Antibody Fv design against bacterial YdeP

Target, YdeP: MRYIGGKWKAVILIHLIEKKRYNELRKELPMVTERTISLQLKELEEDGLIIRTVHTDKPPLKVEYELTDFGKTLIPLLMNIAQWGKETAEKQDRISVAVGQ

Starting heavy chain (HC) and light chain (LC), each numbered sequentially: VH: QVQLVQSGGEVKKPGASVKVSCKASGYDMDFAAMSWVRQAPGQGLEWMGWISPLLREAKYAQKVQGRVSMTIDTHTSTANMELRSLRSDDTAVYYCAKNVLSFSAGKFYASIEVWGQGTTVTVSS VL: DVVMTQSPLSLPVTLGQPASISCRSSQSLLDSAGNNWLSWFQQRPGQSPRRLIYKGSNRASGVPDRFSGSGSGTDFTLKISRVEAEDVGVYYCMQSSQTPDTFGGGTKVEIK

The predicted pose of the binder on its target:
Amino acid sequence: MRYIGGKWKAVILIHLIEKKRYNELRKELPMVTERTISLQLKELEEDGLIIRTVHTDKPPLKVEYELTDFGKTLIPLLMNIAQWGKETAEKQDRISVAVGQ
Amino acid sequence: QVQLVQSGGEVKKPGASVKVSCKASGYDMDFAAMSWVRQAPGQGLEWMGWISPLLREAKYAQKVQGRVSMTIDTHTSTANMELRSLRSDDTAVYYCAKNVLSFSAGKFYASIEVWGQGTTVTVSS
Amino acid sequence: DVVMTQSPLSLPVTLGQPASISCRSSQSLLDSAGNNWLSWFQQRPGQSPRRLIYKGSNRASGVPDRFSGSGSGTDFTLKISRVEAEDVGVYYCMQSSQTPDTFGGGTKVEIK
Repeated sequence: MRYIGGKWKAVILIHLIEKKRYNELRKELPMVTERTISLQLKELEEDGLIIRTVHTDKPPLKVEYELTDFGKTLIPLLMNIAQWGKETAEKQDRISVAVGQ
Repeated sequence: QVQLVQSGGEVKKPGASVKVSCKASGYDMDFAAMSWVRQAPGQGLEWMGWISPLLREAKYAQKVQGRVSMTIDTHTSTANMELRSLRSDDTAVYYCAKNVLSFSAGKFYASIEVWGQGTTVTVSS
Repeated sequence: DVVMTQSPLSLPVTLGQPASISCRSSQSLLDSAGNNWLSWFQQRPGQSPRRLIYKGSNRASGVPDRFSGSGSGTDFTLKISRVEAEDVGVYYCMQSSQTPDTFGGGTKVEIK
């Protein structure tokens, strides 16, 4: 629970299956405030789930995020939870899930 | 660094089957997808399908649907593509290709990143 | 299926001069998050393809900066700012917005 606790941590981790710059992640999560994304990224980094890399070879500074090996171990678990939720929703109200299951 | 090393070339008769193997290293196969793409002599690239252990999904191009099977064995880090009921127009170089999985706009995408060296399959009587 | 149309089919170029390859899709490749699901590959003679550009405009690691991708939606361009002898080969665009993935017909770049 600690590792995926918080409203947006699981969503952030799924979006980081591919390495992304901070601004790219912001564009993909427009419903999440800058303060919230920044705080949850910091907590994910402190918990060893993501790596923050700063590229300083030219301005503006390019900050990238990617999953650690440990963070990658959570992705199959999150996908299993999403698959169970999709199957339950389809039985109850016949709603298609955009995730390609 | 990602490497994809494919099995050697094969000569087959029409009606036979072929299995092309692709040994992967330098990444976690559970976390990515593998595409298969073929190229007939002097022709362009034709996508055959892909398989993703993470998404628990395989999708095949309609032209080969029903004749193709794709598997990944993550214990041995090996992807296999089997094409059955071979015809002369299946003569081609067959590539495995590692995909990057991305989540964007509420769905998953899989795009090709790294290619194997290719396996020539010749189908002749 | 999304149809990918490349032009020109053959592109003879002079060393040191720029080259430009066009790719058009029958449907938009742009998603609602602003990502274009279009890649460019280079296939040198006798070799397997190599990724040059992903998501329309991002240069892949190890690709020289003389290669650039641009465009959005349905119209995309690969540019080589100064063609070198090693740039000979066939260039393909590929969409990964919708299954099945589809390739353009290829553009053969050769030195004249």

All structures here are models, and every statement about binding is a prediction from a modeled interface, not a measurement.

1. HC F31E replaces a CDR-H1 ring that rests against target I17, L67, K72 and I75. Predicted affinity falls, so the starting sequence remains the working design. E31 forms a salt bridge with K72 but loses the other partners, and an ion pair probably cannot make up for uncovering this hydrophobic patch.

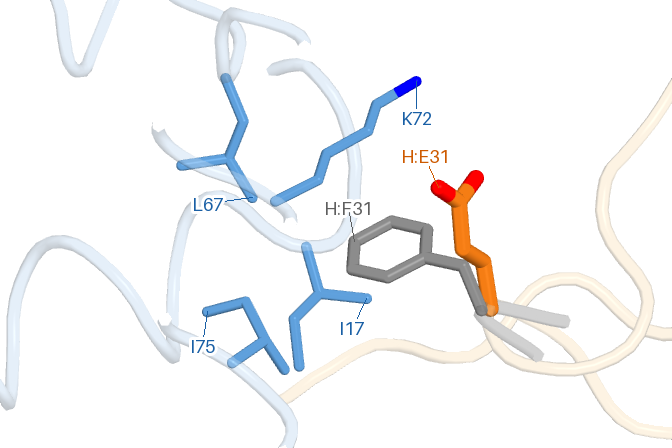
HC F31E near target I17, L67, K72 and I75, with the old side chain gray, the new one orange and target residues blue. The close-ups each come from a single predicted structure, whose polar contacts are dashed; some don't hold up in repeat predictions, and the text doesn't count them.

2. HC L101N/K107L alters CDR-H3, where L101 grazes target I17 and E18 and K107 has no lasting contact. Predicted affinity falls sharply, and the pair is dropped. The variant cannot be placed reliably on YdeP. A disturbed loop shape is possible, but the two replacements cannot be judged separately.

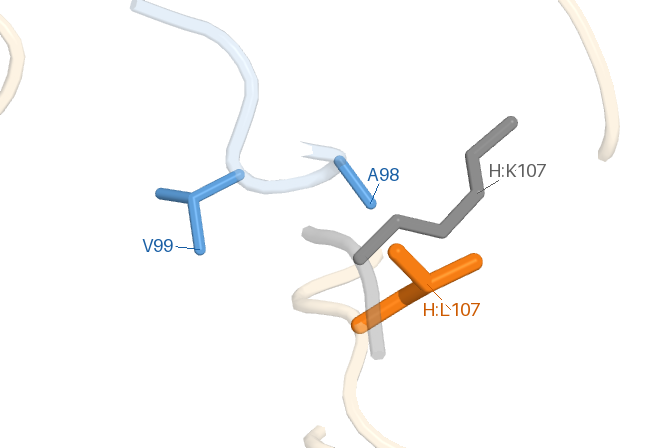
HC K107L with target A98 and V99, the variant laid onto the earlier design's pose.

3. HC G106S adds a small side chain at a CDR-H3 position that does not engage the target. Predicted affinity holds about level, and glycine stays. Serine finds no partner either, and the loop seems to tolerate it.

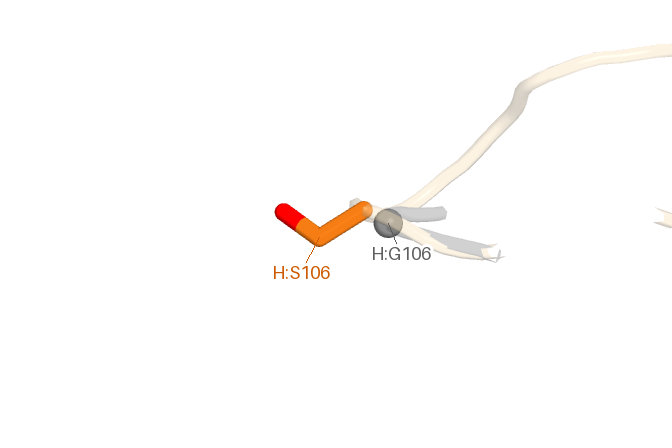
HC G106S, with no target residue close enough to draw.

4. HC V100Q replaces a CDR-H3 valine lying against target E18. Predicted affinity rises, and Q100 enters the working design. Glutamine touches the same residue, so the contacts do not explain the gain, although a neutral amide may suit an acidic neighbor better than valine does.

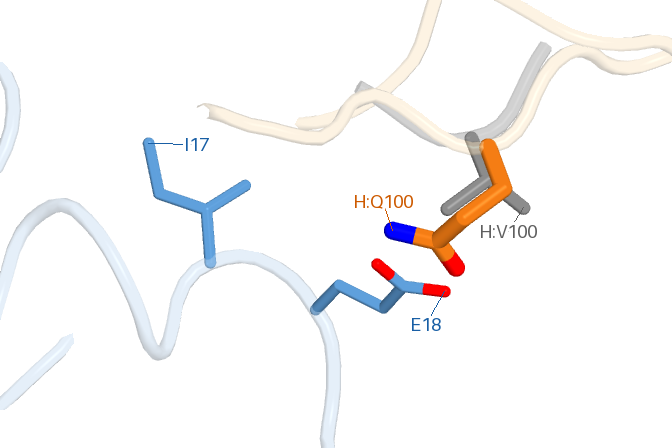
HC V100Q beside target I17 and E18.

5. HC S102K/LC G34N changes a serine that touches and hydrogen-bonds to target E18, along with a glycine that brushes target K27. The result is a large fall in predicted affinity, and neither is kept. No dependable pose emerges. Lysine complements E18 in charge, but either larger side chain could be crowding the interface.

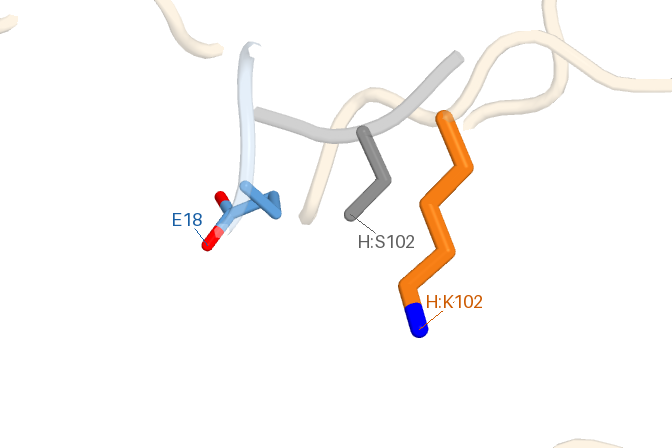
HC S102K beside target E18.

6. HC F108Q replaces the CDR-H3 ring that covers target I14, I17 and M79. Predicted affinity falls, and F108 is retained. Glutamine makes no stable contact. Elsewhere, HC F103 reaches I17 but loses a backbone hydrogen bond with target H15, while HC S104 and A105 engage target E28. These shifts apparently cannot replace the ring's hydrophobic packing.

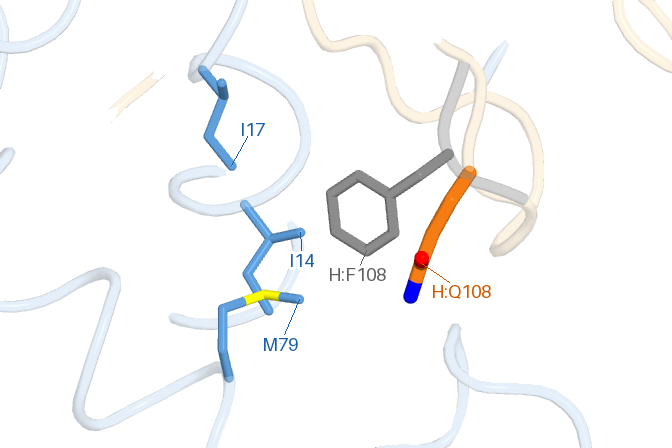
HC F108Q with target I14, I17 and M79.

7. HC F31Y/LC T99V adds a hydroxyl to the ring now lying against target K72, I75 and P76, and swaps a CDR-L3 threonine that has no partner. Predicted affinity is essentially unchanged, so the working design stands. Y31 keeps K72 and P76 and hydrogen-bonds to the K72 backbone, perhaps offsetting its loss of I75. LC V99 stays out of contact.

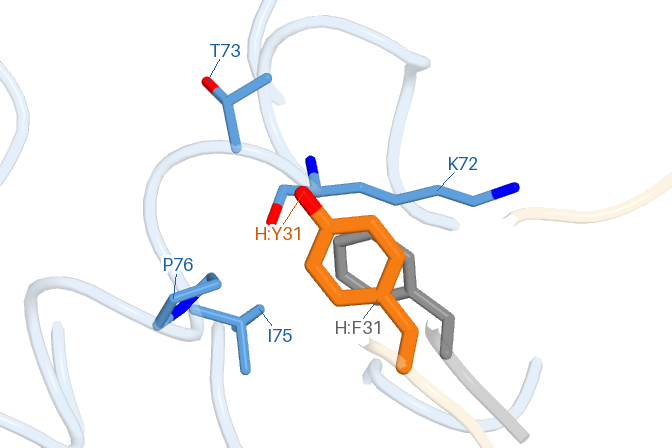
HC F31Y with target K72, T73, I75 and P76.

8. HC L54F/LC Y54R replaces a CDR-H2 leucine nestled against target I75, P76 and M79, and a framework tyrosine that skims target E18. Both are discarded after predicted affinity falls. HC F54 retains only I75. LC R54 forms a salt bridge with E18, while HC Q100 loses its contact there. Either a poorly fitting ring or competition around E18 could be responsible.

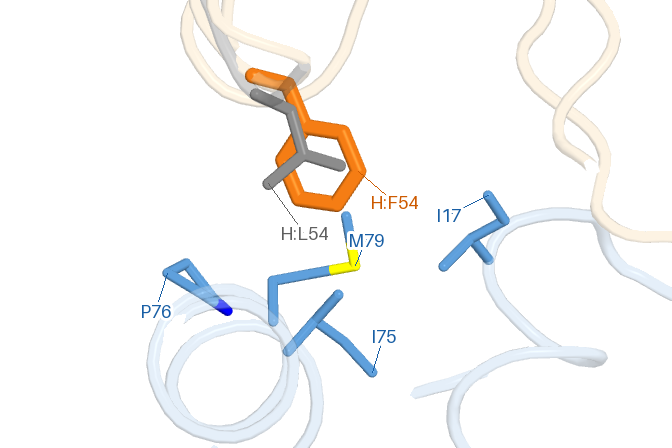
HC L54F with target I17, I75, P76 and M79.

9. HC D30Y/Q100T changes a CDR-H1 aspartate with no regular partner and the glutamine against target E18. Predicted affinity stays about where it was, and the pair is not adopted. Y30 reaches target P76, and T100 still touches E18. Each may be neutral, or a gain at one may mask a loss at the other.

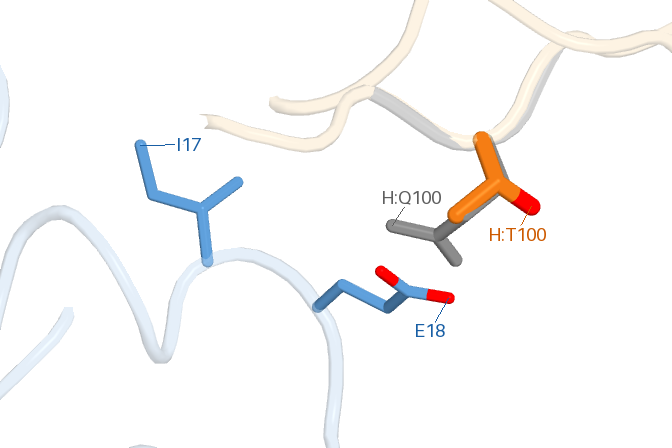
HC Q100T beside target I17 and E18.

10. HC L55H replaces a CDR-H2 leucine in marginal contact with target M79. Predicted affinity falls, leaving leucine in place. Histidine sits more fully against M79, and HC L101 gains packing with target I17. However, HC F103 loses its backbone hydrogen bonds with target H15 and K20, and LC A33 leaves target E28. The local gain seems to unsettle the rest of the interface.

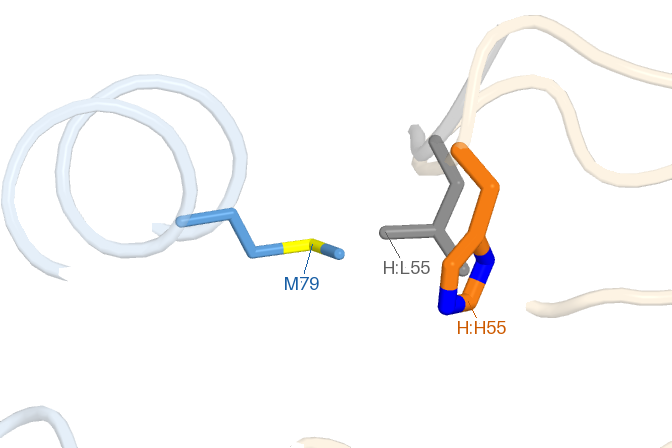
HC L55H near target M79, the old binder laid onto the new pose.

11. HC S104G removes a CDR-H3 side chain that lightly touches target H15 and E28. There is no clear change in predicted affinity, and serine stays. Glycine skims the same residues and target K20, while LC A33 picks up target K27. The serine hydroxyl appears to contribute little.

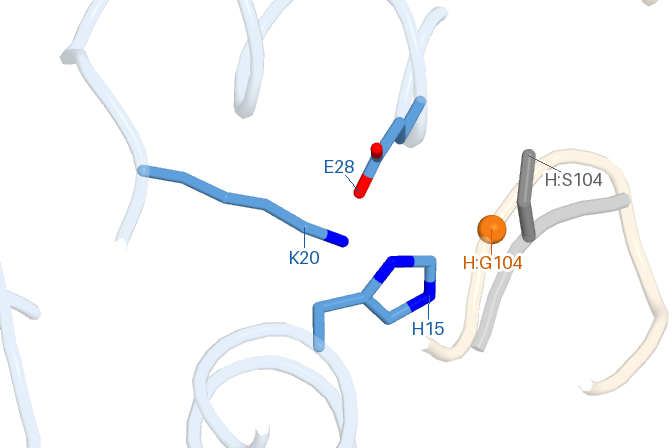
HC S104G with target H15, K20 and E28.

12. HC L101F puts a ring in place of the leucine at the edge of target I17 and E18. Predicted affinity falls steeply, and the replacement is rejected. The model yields no trustworthy pose. Since phenylalanine is also hydrophobic, leucine's size and shape probably matter, perhaps for supporting CDR-H3.

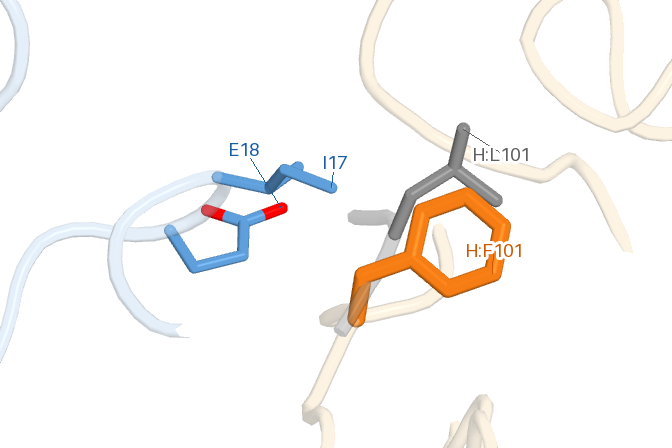
HC L101F near target I17 and E18.

13. HC F103N replaces a ring that lies against target I14 and H15, at a position making backbone hydrogen bonds with H15 and K20. A large fall in predicted affinity keeps F103 in the working design. Asparagine still touches I14 and H15 and hydrogen-bonds to H15, and the K20 bond survives. HC S104 gains target E28, and HC L54 loses target P76. The small amide likely buries much less surface than the ring, despite having similar partners.

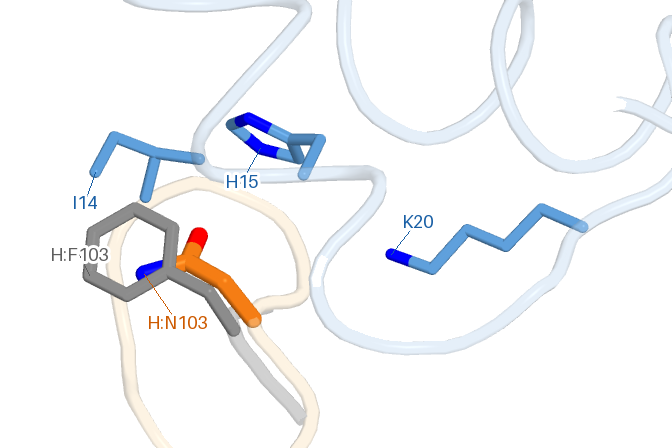
HC F103N with target I14, H15 and K20.

14. HC N99S shortens a residue at the base of CDR-H3 that makes no consistent contact with YdeP. Predicted affinity rises, and S99 joins Q100 in the working design. Serine does not engage the target either, so any benefit is presumably indirect, perhaps through how the loop sits.

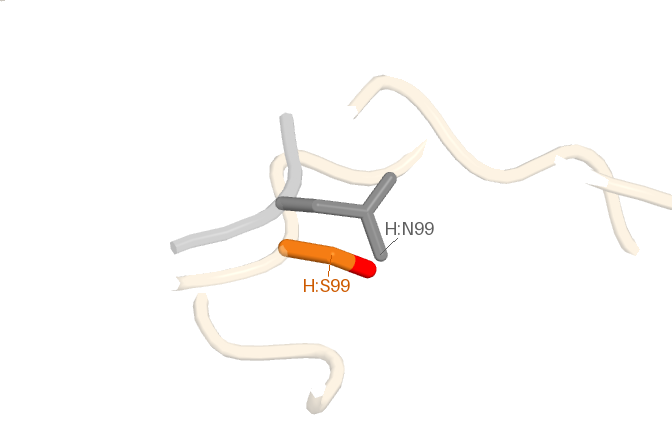
HC N99S, with no target residue close enough to draw.

15. HC Q100E puts a charge on the glutamine that touches target E18 and now also hydrogen-bonds to the target I17 backbone. Predicted affinity falls by a wide margin, so Q100 remains. Glutamate still touches E18, bringing two negative charges together, and the hydrogen bond is gone. Because the side chains are nearly the same shape, repulsion and loss of the amide donor are the likely causes.

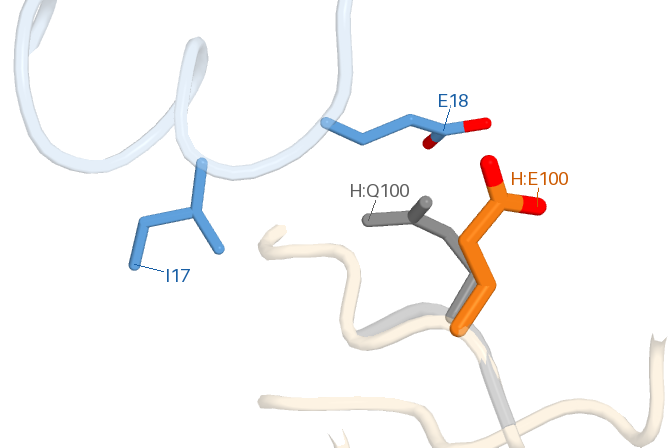
HC Q100E beside target I17 and E18.

16. HC F31I/F108I exchanges two rings for branched side chains, the first against target K72, I75 and P76, the second against target I14, I17 and M79. Predicted affinity falls, and neither is carried forward. I31 keeps its partners, whereas I108 loses hold of the target, as glutamine did in step 6. This suggests that position 108 needs reach as well as hydrophobicity, though I31 may share in the loss.

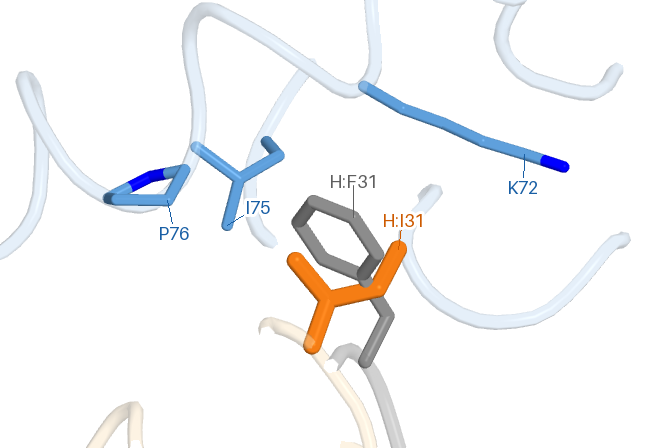
HC F31I with target K72, I75 and P76.

17. HC L101E places an acid where leucine has only glancing contact with target I17 and E18. Again predicted affinity falls sharply, and leucine stays. Glutamate makes the same faint contacts, so these explain little. Repulsion from E18 may contribute, but the losses with phenylalanine and in the asparagine pair suggest a broader need for leucine's fit.

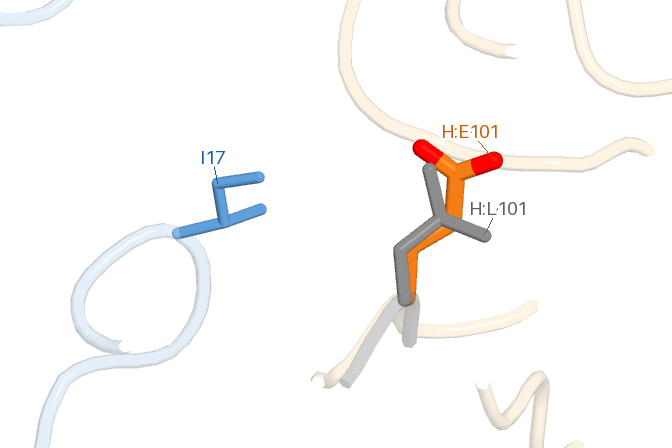
HC L101E near target I17.

18. HC F31Y/F108W enlarges the ring against target K72, I75 and P76 and the ring against target I14, I17 and M79. Predicted affinity rises, and both enter the working design. Y31 now touches I17, K72 and P76, while W108 keeps the old partners, plausibly covering them more fully. LC K55 comes near the like-charged target K20. Y31 brought no clear gain in step 7, which hints at W108, but neither replacement is tested alone.

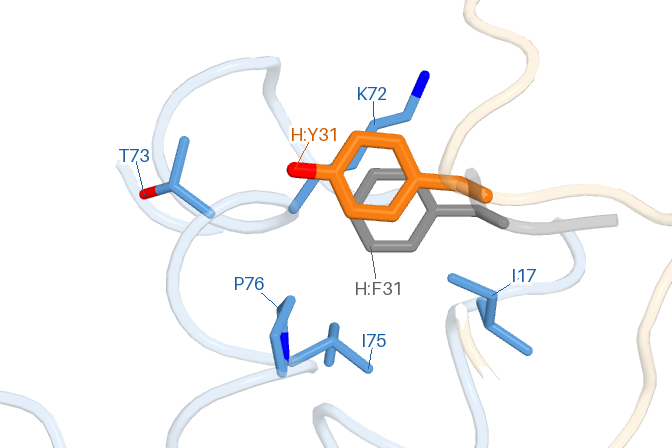
HC F31Y with target I17, K72, T73, I75 and P76.

The best design overall carries HC F31Y/N99S/V100Q/F108W and an unchanged LC. Its modeled interface is confident, and its predicted affinity is far above that of the start.

Final design: VH: QVQLVQSGGEVKKPGASVKVSCKASGYDMDYAAMSWVRQAPGQGLEWMGWISPLLREAKYAQKVQGRVSMTIDTHTSTANMELRSLRSDDTAVYYCAKSQLSFSAGKWYASIEVWGQGTTVTVSS VL: DVVMTQSPLSLPVTLGQPASISCRSSQSLLDSAGNNWLSWFQQRPGQSPRRLIYKGSNRASGVPDRFSGSGSGTDFTLKISRVEAEDVGVYYCMQSSQTPDTFGGGTKVEIK

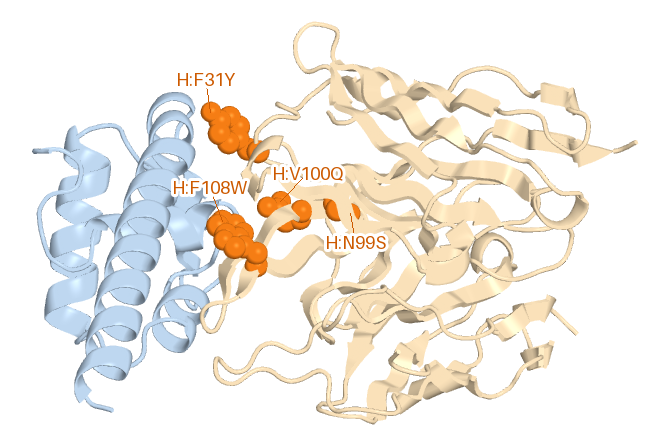
The final complex, with the target pale blue, the binder pale orange and side chains that differ from the start as orange spheres.

The predictions favor broad hydrophobic cover of YdeP's helical surface. That means aromatic rings at HC 103 for target I14 and H15 and at HC 108 for I14, I17 and M79. Tyrosine or phenylalanine suits HC 31 beside target K72 and P76, and leucine suits HC 54 against I75, P76 and M79.

Around the target's E18 loop residue, the favored arrangement is neutral HC Q100, a hydrogen bond from HC S102 and a salt bridge from LC K55. LC A33 and N35 meet target E28 in the final model, though neither is varied. Serine at HC 99 and leucine at HC 55 and 101 are preferred despite little or no direct contact.

The models argue against acids at HC 100 and 101, extra bulk at HC 101, and trading the interface rings for polar side chains. A new salt bridge or hydrogen bond is not expected to help when it costs existing packing.